Side-chain replacements in a nanobody designed against thioredoxin

The target was a bacterial thioredoxin: MGSSHVIEVNDLNFAQEVLQTDTPVLVDFSASWCAPCKRLAPIVDEIAAETAGEVKVVKLDVDASPEAAQRFGIRGLPTVVAFQKGEPVGRHVGLTNKKTLLALLGR

The starting nanobody, numbered sequentially along its chain, was: QVQLQESGGGLVQAGGSLRLSCAASGISLIRNEIAWYRQTPGKQRERIAIIDPDGIITYVDSVKGRFTISRDDAKNTMYLQMNSLIPEDTAVYYCNLAIRLPDPVLYFWGRGTQVTVSS

Predicted complex (target, then binder):
Amino acid sequence: MGSSHVIEVNDLNFAQEVLQTDTPVLVDFSASWCAPCKRLAPIVDEIAAETAGEVKVVKLDVDASPEAAQRFGIRGLPTVVAFQKGEPVGRHVGLTNKKTLLALLGR
Amino acid sequence: QVQLQESGGGLVQAGGSLRLSCAASGISLIRNEIAWYRQTPGKQRERIAIIDPDGIITYVDSVKGRFTISRDDAKNTMYLQMNSLIPEDTAVYYCNLAIRLPDPVLYFWGRGTQVTVSS
Repeated sequence: MGSSHVIEVNDLNFAQEVLQTDTPVLVDFSASWCAPCKRLAPIVDEIAAETAGEVKVVKLDVDASPEAAQRFGIRGLPTVVAFQKGEPVGRHVGLTNKKTLLALLGR
Repeated sequence: QVQLQESGGGLVQAGGSLRLSCAASGISLIRNEIAWYRQTPGKQRERIAIIDPDGIITYVDSVKGRFTISRDDAKNTMYLQMNSLIPEDTAVYYCNLAIRLPDPVLYFWGRGTQVTVSS
């Protein structure tokens, strides 16, 4: 078990952790059986560590917490969605690199 | 456009049985992962039965021996036979279809059907 700056969220706390904050948020919509999700995870971990204090990076399991995924139209995994002030401002479906994900927040 | 629609829910007395159906359109169930989930208020959704793309069936312990997932490929419909129902089985039941592509994985939910088990 490695250390992680990635916060796990679910349908019970999604609004509080993602929508009701002024901090920019990256949400990793994922599932435990999703092979490309596992390949993206270390990249998301790096972003969380590098942007600690400036960006909140969270992970949501769409099997256990499907309401947020349905609300934001998530049908492909992994999907990363960037939020600012409670609004989605960018998204990426599938595997990608750190540069592309940071660009969702204008970085 | 892929759509999943559940039916067959309702009120049943403890010890009774129900059969849920989930009709799929816009995509075939063949060689895709199909599953039933359930959710009670205030709790996260639980995957209770699955047929994987190779046809292997798995159940969570709480329903094993009582519930049976199946599919009828000719009707493009999946089923959940629920026997020996108990009040703890009361929930909204959802069907799910997943396409296990290398990247990305795609998946789809039905609208849900309520099952209420009275004591």

All structures and outcomes reported here were computational predictions of the binding interface, not measurements.

The first step combined Leu106His and Tyr107Ser in the nanobody's CDR3 loop. Leu106 had only grazed the target's Arg75 and Gly76, whereas Tyr107 lay against Val62, Arg75 and Leu77 and formed a backbone hydrogen bond with Arg75. The pair was computed to be unfavorable. No reliable binding pose emerged, possibly because serine was too small and polar to cover the valine and leucine.

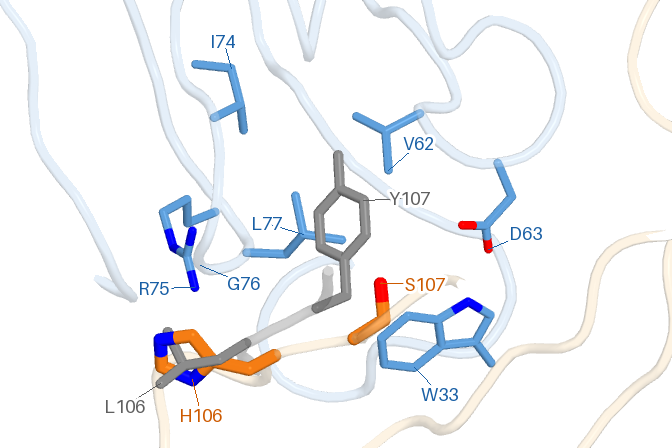
Leu106His and Tyr107Ser near target Val62, Arg75 and Leu77, with old side chains in gray, new ones in orange and target residues in blue. These views use one predicted model apiece and draw its polar contacts as dashes; only those that persist from model to model count as bonds in the text.

The second step made Asp103Tyr and Leu106Gln in CDR3 of the same parent, the best design so far. Asp103 had touched target Pro36, Gly94 and Leu95 and hydrogen-bonded to the Leu95 backbone, while Leu106 made little contact. The variant was a much poorer predicted binder. Its placement on the target was uncertain, leaving no contacts to explain the loss.

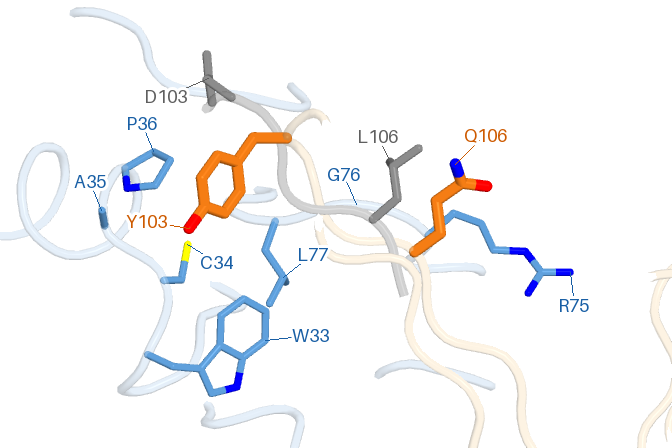
Asp103Tyr and Leu106Gln near target Pro36, Arg75 and Gly76.

Leu106Arg and Tyr107Arg next replaced the lightly engaged leucine and the tyrosine covering target Val62 and Leu77. They were expected to reduce affinity sharply. The complex could not be modelled with confidence, and two positive charges probably suited neither that nonpolar patch nor the adjacent target Arg75.

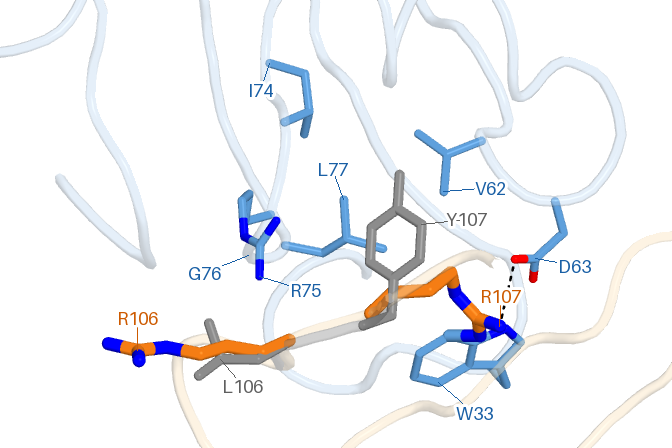
Leu106Arg and Tyr107Arg beside target Val62, Arg75 and Leu77.

The fourth step paired Asp103Gly with Pro104Met, removing the aspartate beside target Leu95 and a proline that rested against Gly76 and Val93. This was computed to be favorable, and the variant became the parent. Gly103 formed a backbone-to-backbone hydrogen bond with Leu95, and Met104 lay against Val93 and Gly94. A more flexible loop and a longer nonpolar side chain may together have fitted this surface better. The gain came despite the loss of the nanobody's Arg47 salt bridge to target Asp63, its Arg45 bond to Ala64 and its Arg100 contact with Trp33.

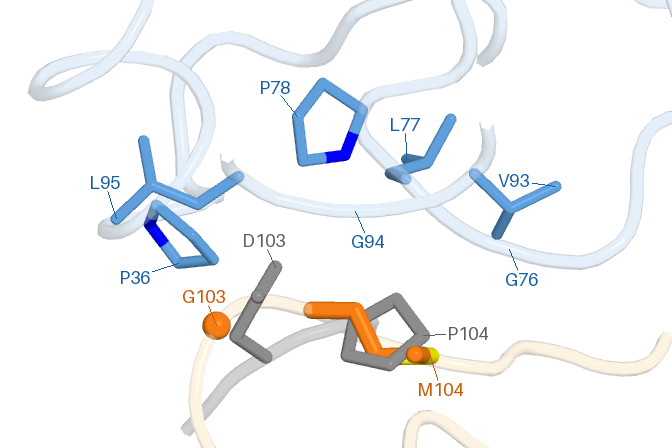
Asp103Gly and Pro104Met alongside target Val93, Gly94 and Leu95.

Met104Ser and Val105Thr followed. The methionine had covered target Val93 and Gly94, and the valine had touched Trp33 and Pro36 while bonding to Leu77 through the backbone. These replacements were expected to hurt badly. No dependable pose was found, plausibly because both put hydroxyl groups against largely nonpolar surface.

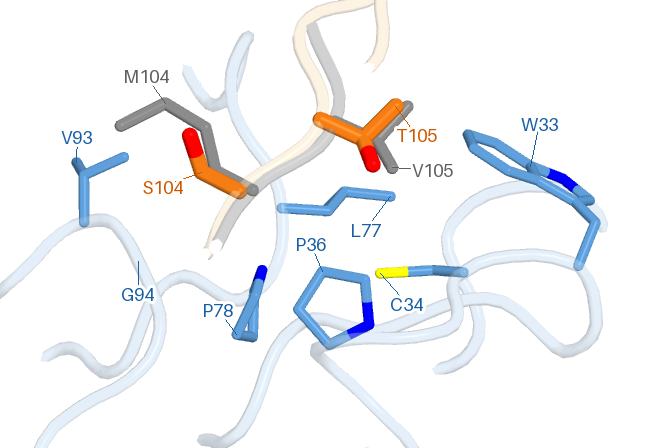
Met104Ser and Val105Thr near target Trp33, Pro36 and Val93.

The sixth step introduced Leu106Phe, at the fringe of target Arg75 and Gly76, and Tyr107Arg, over Val62 and Leu77. The result was a far poorer predicted binder, again with no well-defined pose. Both variants carrying Arg107 had now fared this way, suggesting that the site disfavored a positive charge.

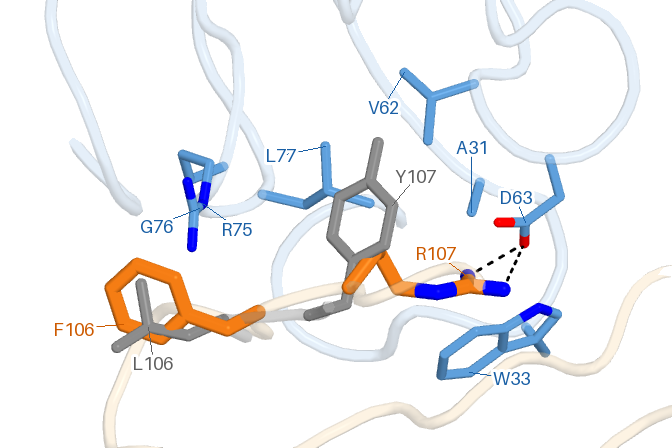
Leu106Phe and Tyr107Arg near target Val62, Arg75 and Leu77.

Gly103Tyr and Tyr107Leu were then combined. The glycine had contributed only its backbone bond to target Leu95, and the tyrosine still contacted Val62, Arg75 and Leu77. The pair was expected to enhance affinity and was carried forward in the new parent. Both backbone bonds survived, Tyr103 added contact with Leu95, and Leu107 settled against Trp33 and Leu77. The nanobody's framework Arg45 also gained hydrogen bonds to the backbone of target Val62, Asp63 and Ala64. The compact leucine may have let the framework seat more closely, although this step could not separate the two replacements.

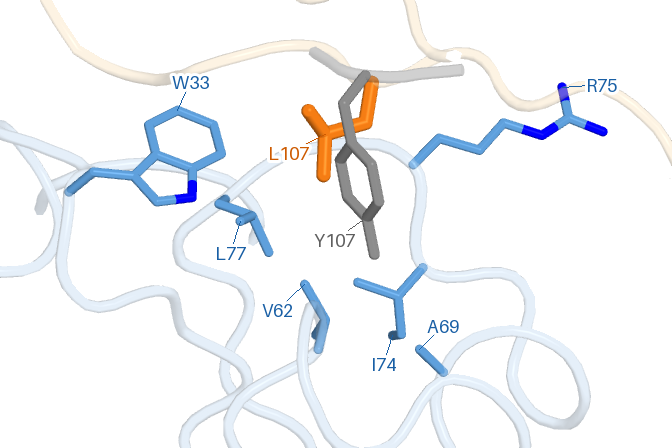
Tyr107Leu among target Trp33, Val62, Arg75 and Leu77.

The eighth step applied Tyr103Ser and Leu107Phe, altering the contact with target Leu95 and that with Trp33 and Leu77. It was computed to be strongly unfavorable. Ser103 kept only the backbone bond, and Phe107 left Trp33 to lie against Ile74 through Leu77. In the framework, Tyr37 lost its hold on target Asp63 and Arg45 lost its bond to Val62, so the larger ring may have shifted the nanobody.

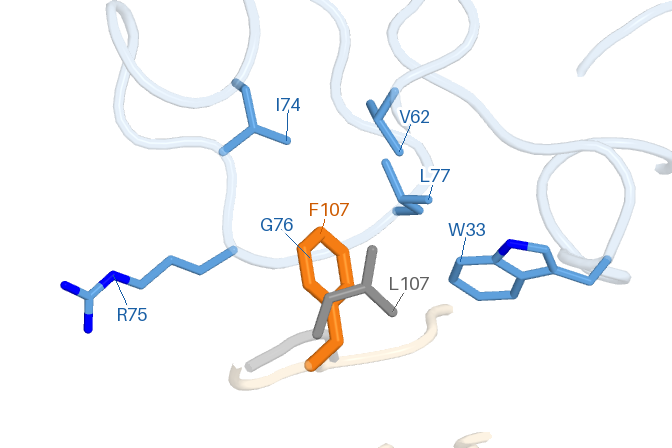
Leu107Phe beside target Trp33, Ile74, Arg75 and Leu77.

Tyr103Leu and Leu107Tyr next exchanged the side chains that met target Leu95 and the Trp33–Leu77 patch. The exchange was expected to hurt. Leu103 preserved the contacts with Leu95. Tyr107 returned to Val62, Arg75 and Leu77 and added a hydrogen bond to the Ile74 backbone, but it missed Trp33, and the nanobody's Arg45 lost its bonds to the Val62–Ala64 segment. Those losses probably outweighed the new bond.

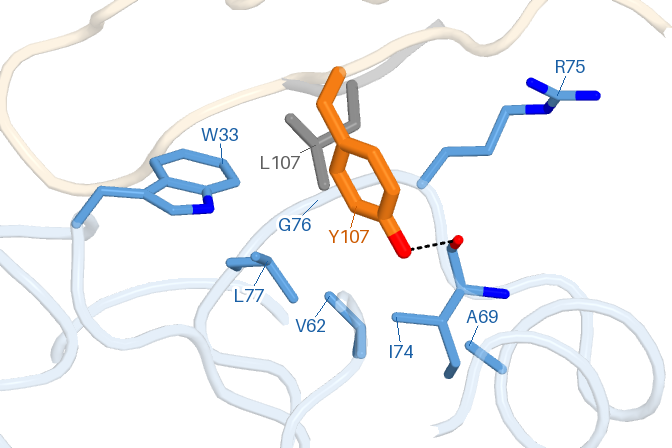
Leu107Tyr near target Val62, Ile74, Arg75 and Leu77.

The tenth step made Leu106His and Leu107Thr, changing one leucine that skimmed target Arg75 and Gly76 and another that sat against Trp33 and Leu77. The variant was a much poorer predicted binder. His106 leaned on Arg75, and Thr107 gained a hydrogen bond to its backbone, but the nonpolar contacts of position 107 disappeared and the nanobody's Arg45 bonded less extensively. The added polar contact apparently could not compensate.

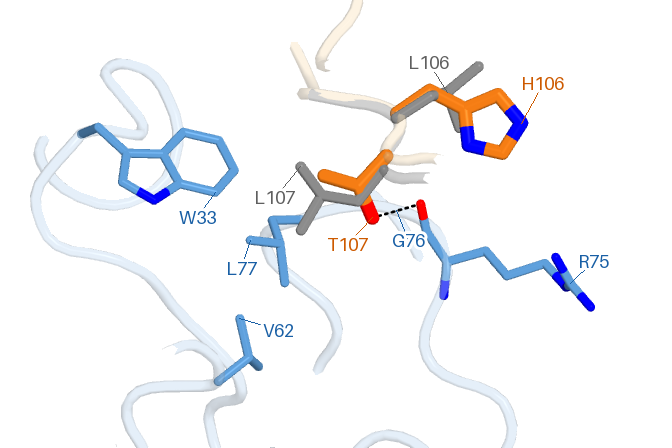
Leu106His and Leu107Thr near target Trp33, Arg75 and Leu77.

Glu33Thr, in CDR1, was then paired with Leu107Phe. The nanobody's Glu33 had only brushed the target's Trp33, against which Leu107 rested. This combination was expected to reduce affinity. Thr33 made no persistent contact, Phe107 again lay along target Ile74 to Leu77 without touching Trp33, and framework Arg45 lost its bond to Ala64. The recurrence suggested that phenylalanine fitted less well than leucine.

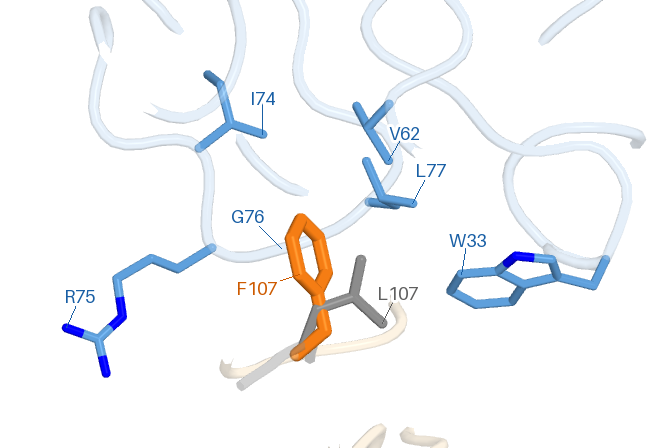
Leu107Phe with target Trp33, Ile74, Gly76 and Leu77.

In the twelfth step, Leu106Gln and Leu107Trp replaced the peripheral leucine and its neighbor on target Trp33 and Leu77. They were computed to be highly unfavorable. Gln106 remained peripheral, while Trp107 kept the leucine's partners and added Val62, Ile74 and Arg75. However, framework Tyr37 and Arg45 lost contacts with target Val62 and Asp63, suggesting that the bulky indole gained local contact at the framework's expense.

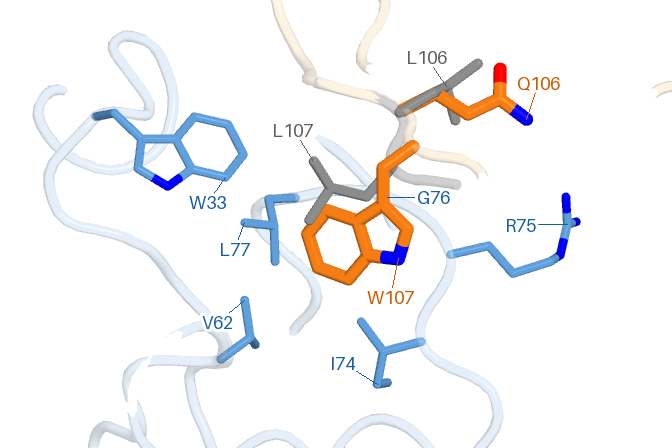
Leu106Gln and Leu107Trp near target Trp33, Val62, Arg75 and Leu77.

Met104Ala and Leu107Thr next shortened the side chains lying against target Val93 and Gly94 and against Trp33 and Leu77. This was expected to hurt severely. Ala104 no longer reached Val93, Thr107 made only hydrogen bonds to Arg75, and the nanobody's Tyr37 parted from target Asp63. Uncovering two nonpolar patches at once was the likely cause.

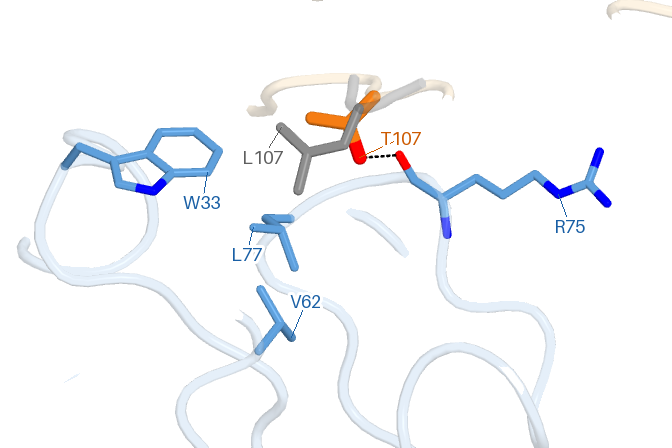
Leu107Thr beside target Trp33, Arg75 and Leu77.

The fourteenth step changed the residues over those same patches with Met104Leu and Leu107Trp. It gave a far poorer predicted binder. Leu104 touched target Gly76, Leu77 and Val93, and Trp107 spanned Trp33, Val62, Asp63 and Leu77, but framework Arg45 lost its bonds to the Val62–Ala64 backbone. Crowding by tryptophan would fit both variants that carried it, leaving the effect of Leu104 unresolved.

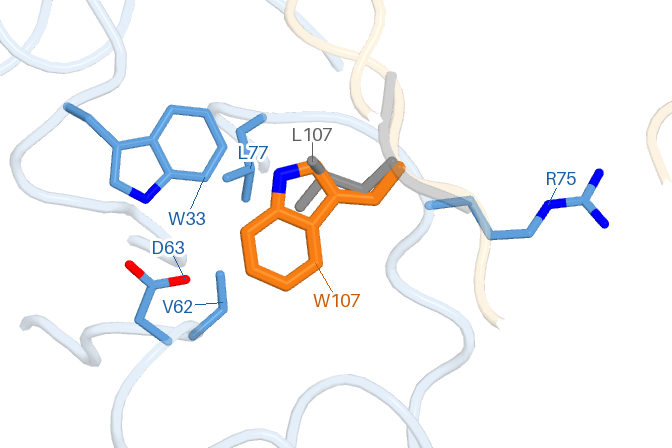
Leu107Trp among target Trp33, Val62, Asp63 and Leu77.

Arg100Asn and Tyr103His were then made in CDR3. Arg100 had no lasting contact in this parent, and Tyr103 lay against target Leu95. The pair was computed to be roughly neutral, and the parent was retained. Asn100 also stayed clear of the target, and His103 kept only the backbone bond, suggesting that side-chain contact with Leu95 mattered little.

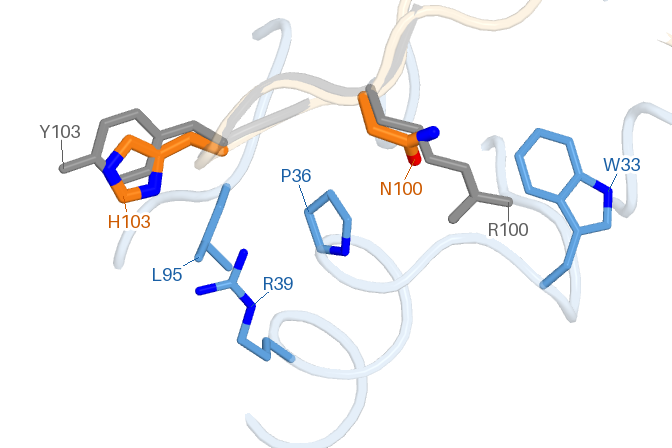
Arg100Asn and Tyr103His near target Trp33, Pro36 and Leu95.

The sixteenth step combined Asp52Pro, at a CDR2 position without stable target contact, and Tyr103Leu, beside target Leu95. Predicted affinity was essentially unchanged, and neither replacement was kept. Pro52 remained off the interface, and Leu103 reproduced the tyrosine's contacts. This tolerance pointed to Tyr107 as the likelier cause of the loss in the ninth step.

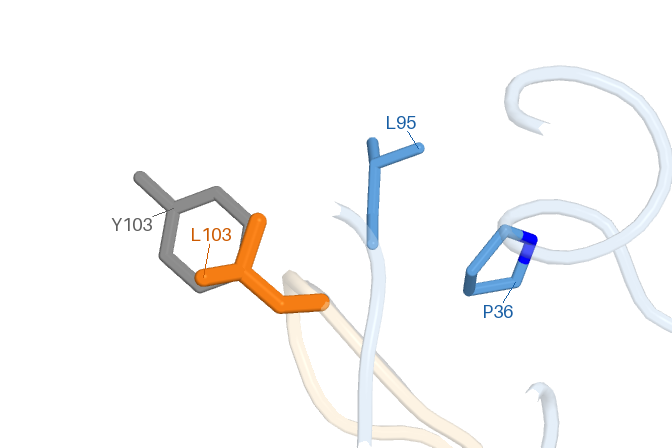
Tyr103Leu next to target Pro36 and Leu95.

Tyr103Gly and Leu106Ala trimmed the side chain on target Leu95 and the one grazing Arg75 and Gly76. They were expected neither to help nor to hurt appreciably, so the parent stood. Gly103 maintained the backbone bond and Ala106 stayed marginal, although the nanobody's Arg45 lost its bond to Ala64 and Met104 drew away from Gly94. Neither large side chain seemed necessary, which made Leu107 the more probable source of the seventh step's gain.

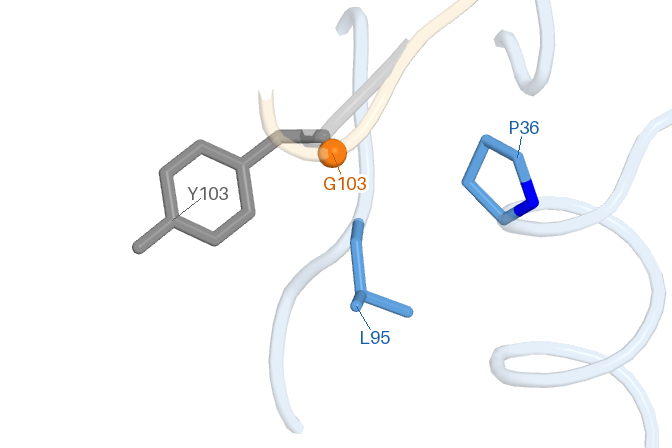
Tyr103Gly next to target Pro36 and Leu95.

The eighteenth step joined Arg100His, at the unengaged CDR3 arginine, with Tyr103Gly, again removing the ring from target Leu95. The pair was computed to be favorable and was adopted. His100 lay against target Trp33 and Gly103 kept its backbone bond, while Met104 lost contact with Gly94. Since Gly103 had brought no gain alongside Ala106, the new contact between histidine and tryptophan was the likelier benefit, though it was never tested alone.

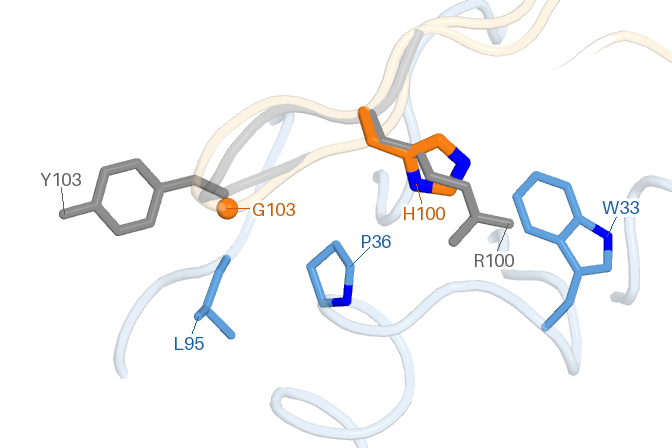
Arg100His and Tyr103Gly with target Trp33, Pro36 and Leu95.

This variant was the best overall, a far better predicted binder than the starting nanobody, with a confidently modelled interface. It carried Arg100His, Asp103Gly, Pro104Met and Tyr107Leu: QVQLQESGGGLVQAGGSLRLSCAASGISLIRNEIAWYRQTPGKQRERIAIIDPDGIITYVDSVKGRFTISRDDAKNTMYLQMNSLIPEDTAVYYCNLAIHLPGMVLLFWGRGTQVTVSS

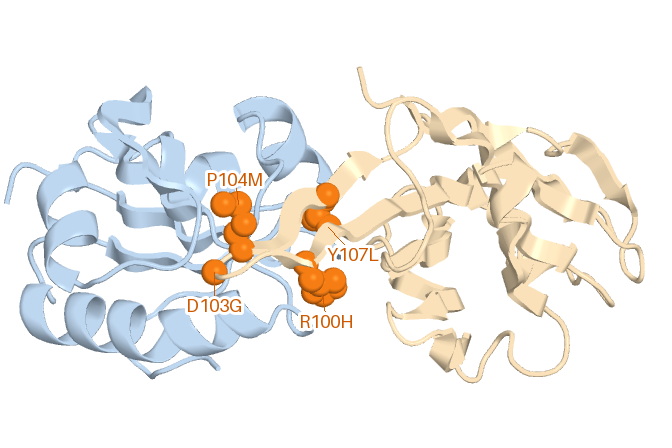
The final complex, with thioredoxin in pale blue, the nanobody in pale orange and side chains that differ from the start as orange spheres.

The predictions favored a CDR3 that bonded through its backbone to target Leu95, Leu77 and Arg75, from positions 103, 105 and 107, and covered the neighboring nonpolar surface. Position 107 was best served by a medium-sized aliphatic residue, leucine, against Trp33 and Leu77. The preferred design also placed methionine at 104 against Val93, valine at 105 against Trp33 and Pro36, histidine at 100 against Trp33, and the unaltered Phe108 against Arg75. Glycine sufficed at 103, and alanine appeared tolerated at 106. In the framework, Tyr37 and Arg45 held the target's Val62–Ala64 segment, contacts that often weakened in poorer variants.

Because replacements came in pairs, individual preferences remained inferences. The predictions disfavored variants with small polar or positively charged residues at 107, aromatic rings in place of Leu107, or small or polar residues at 104 and 105. Extra local contacts were not expected to help when they came with the loss of nonpolar cover or of the framework's hold on the target.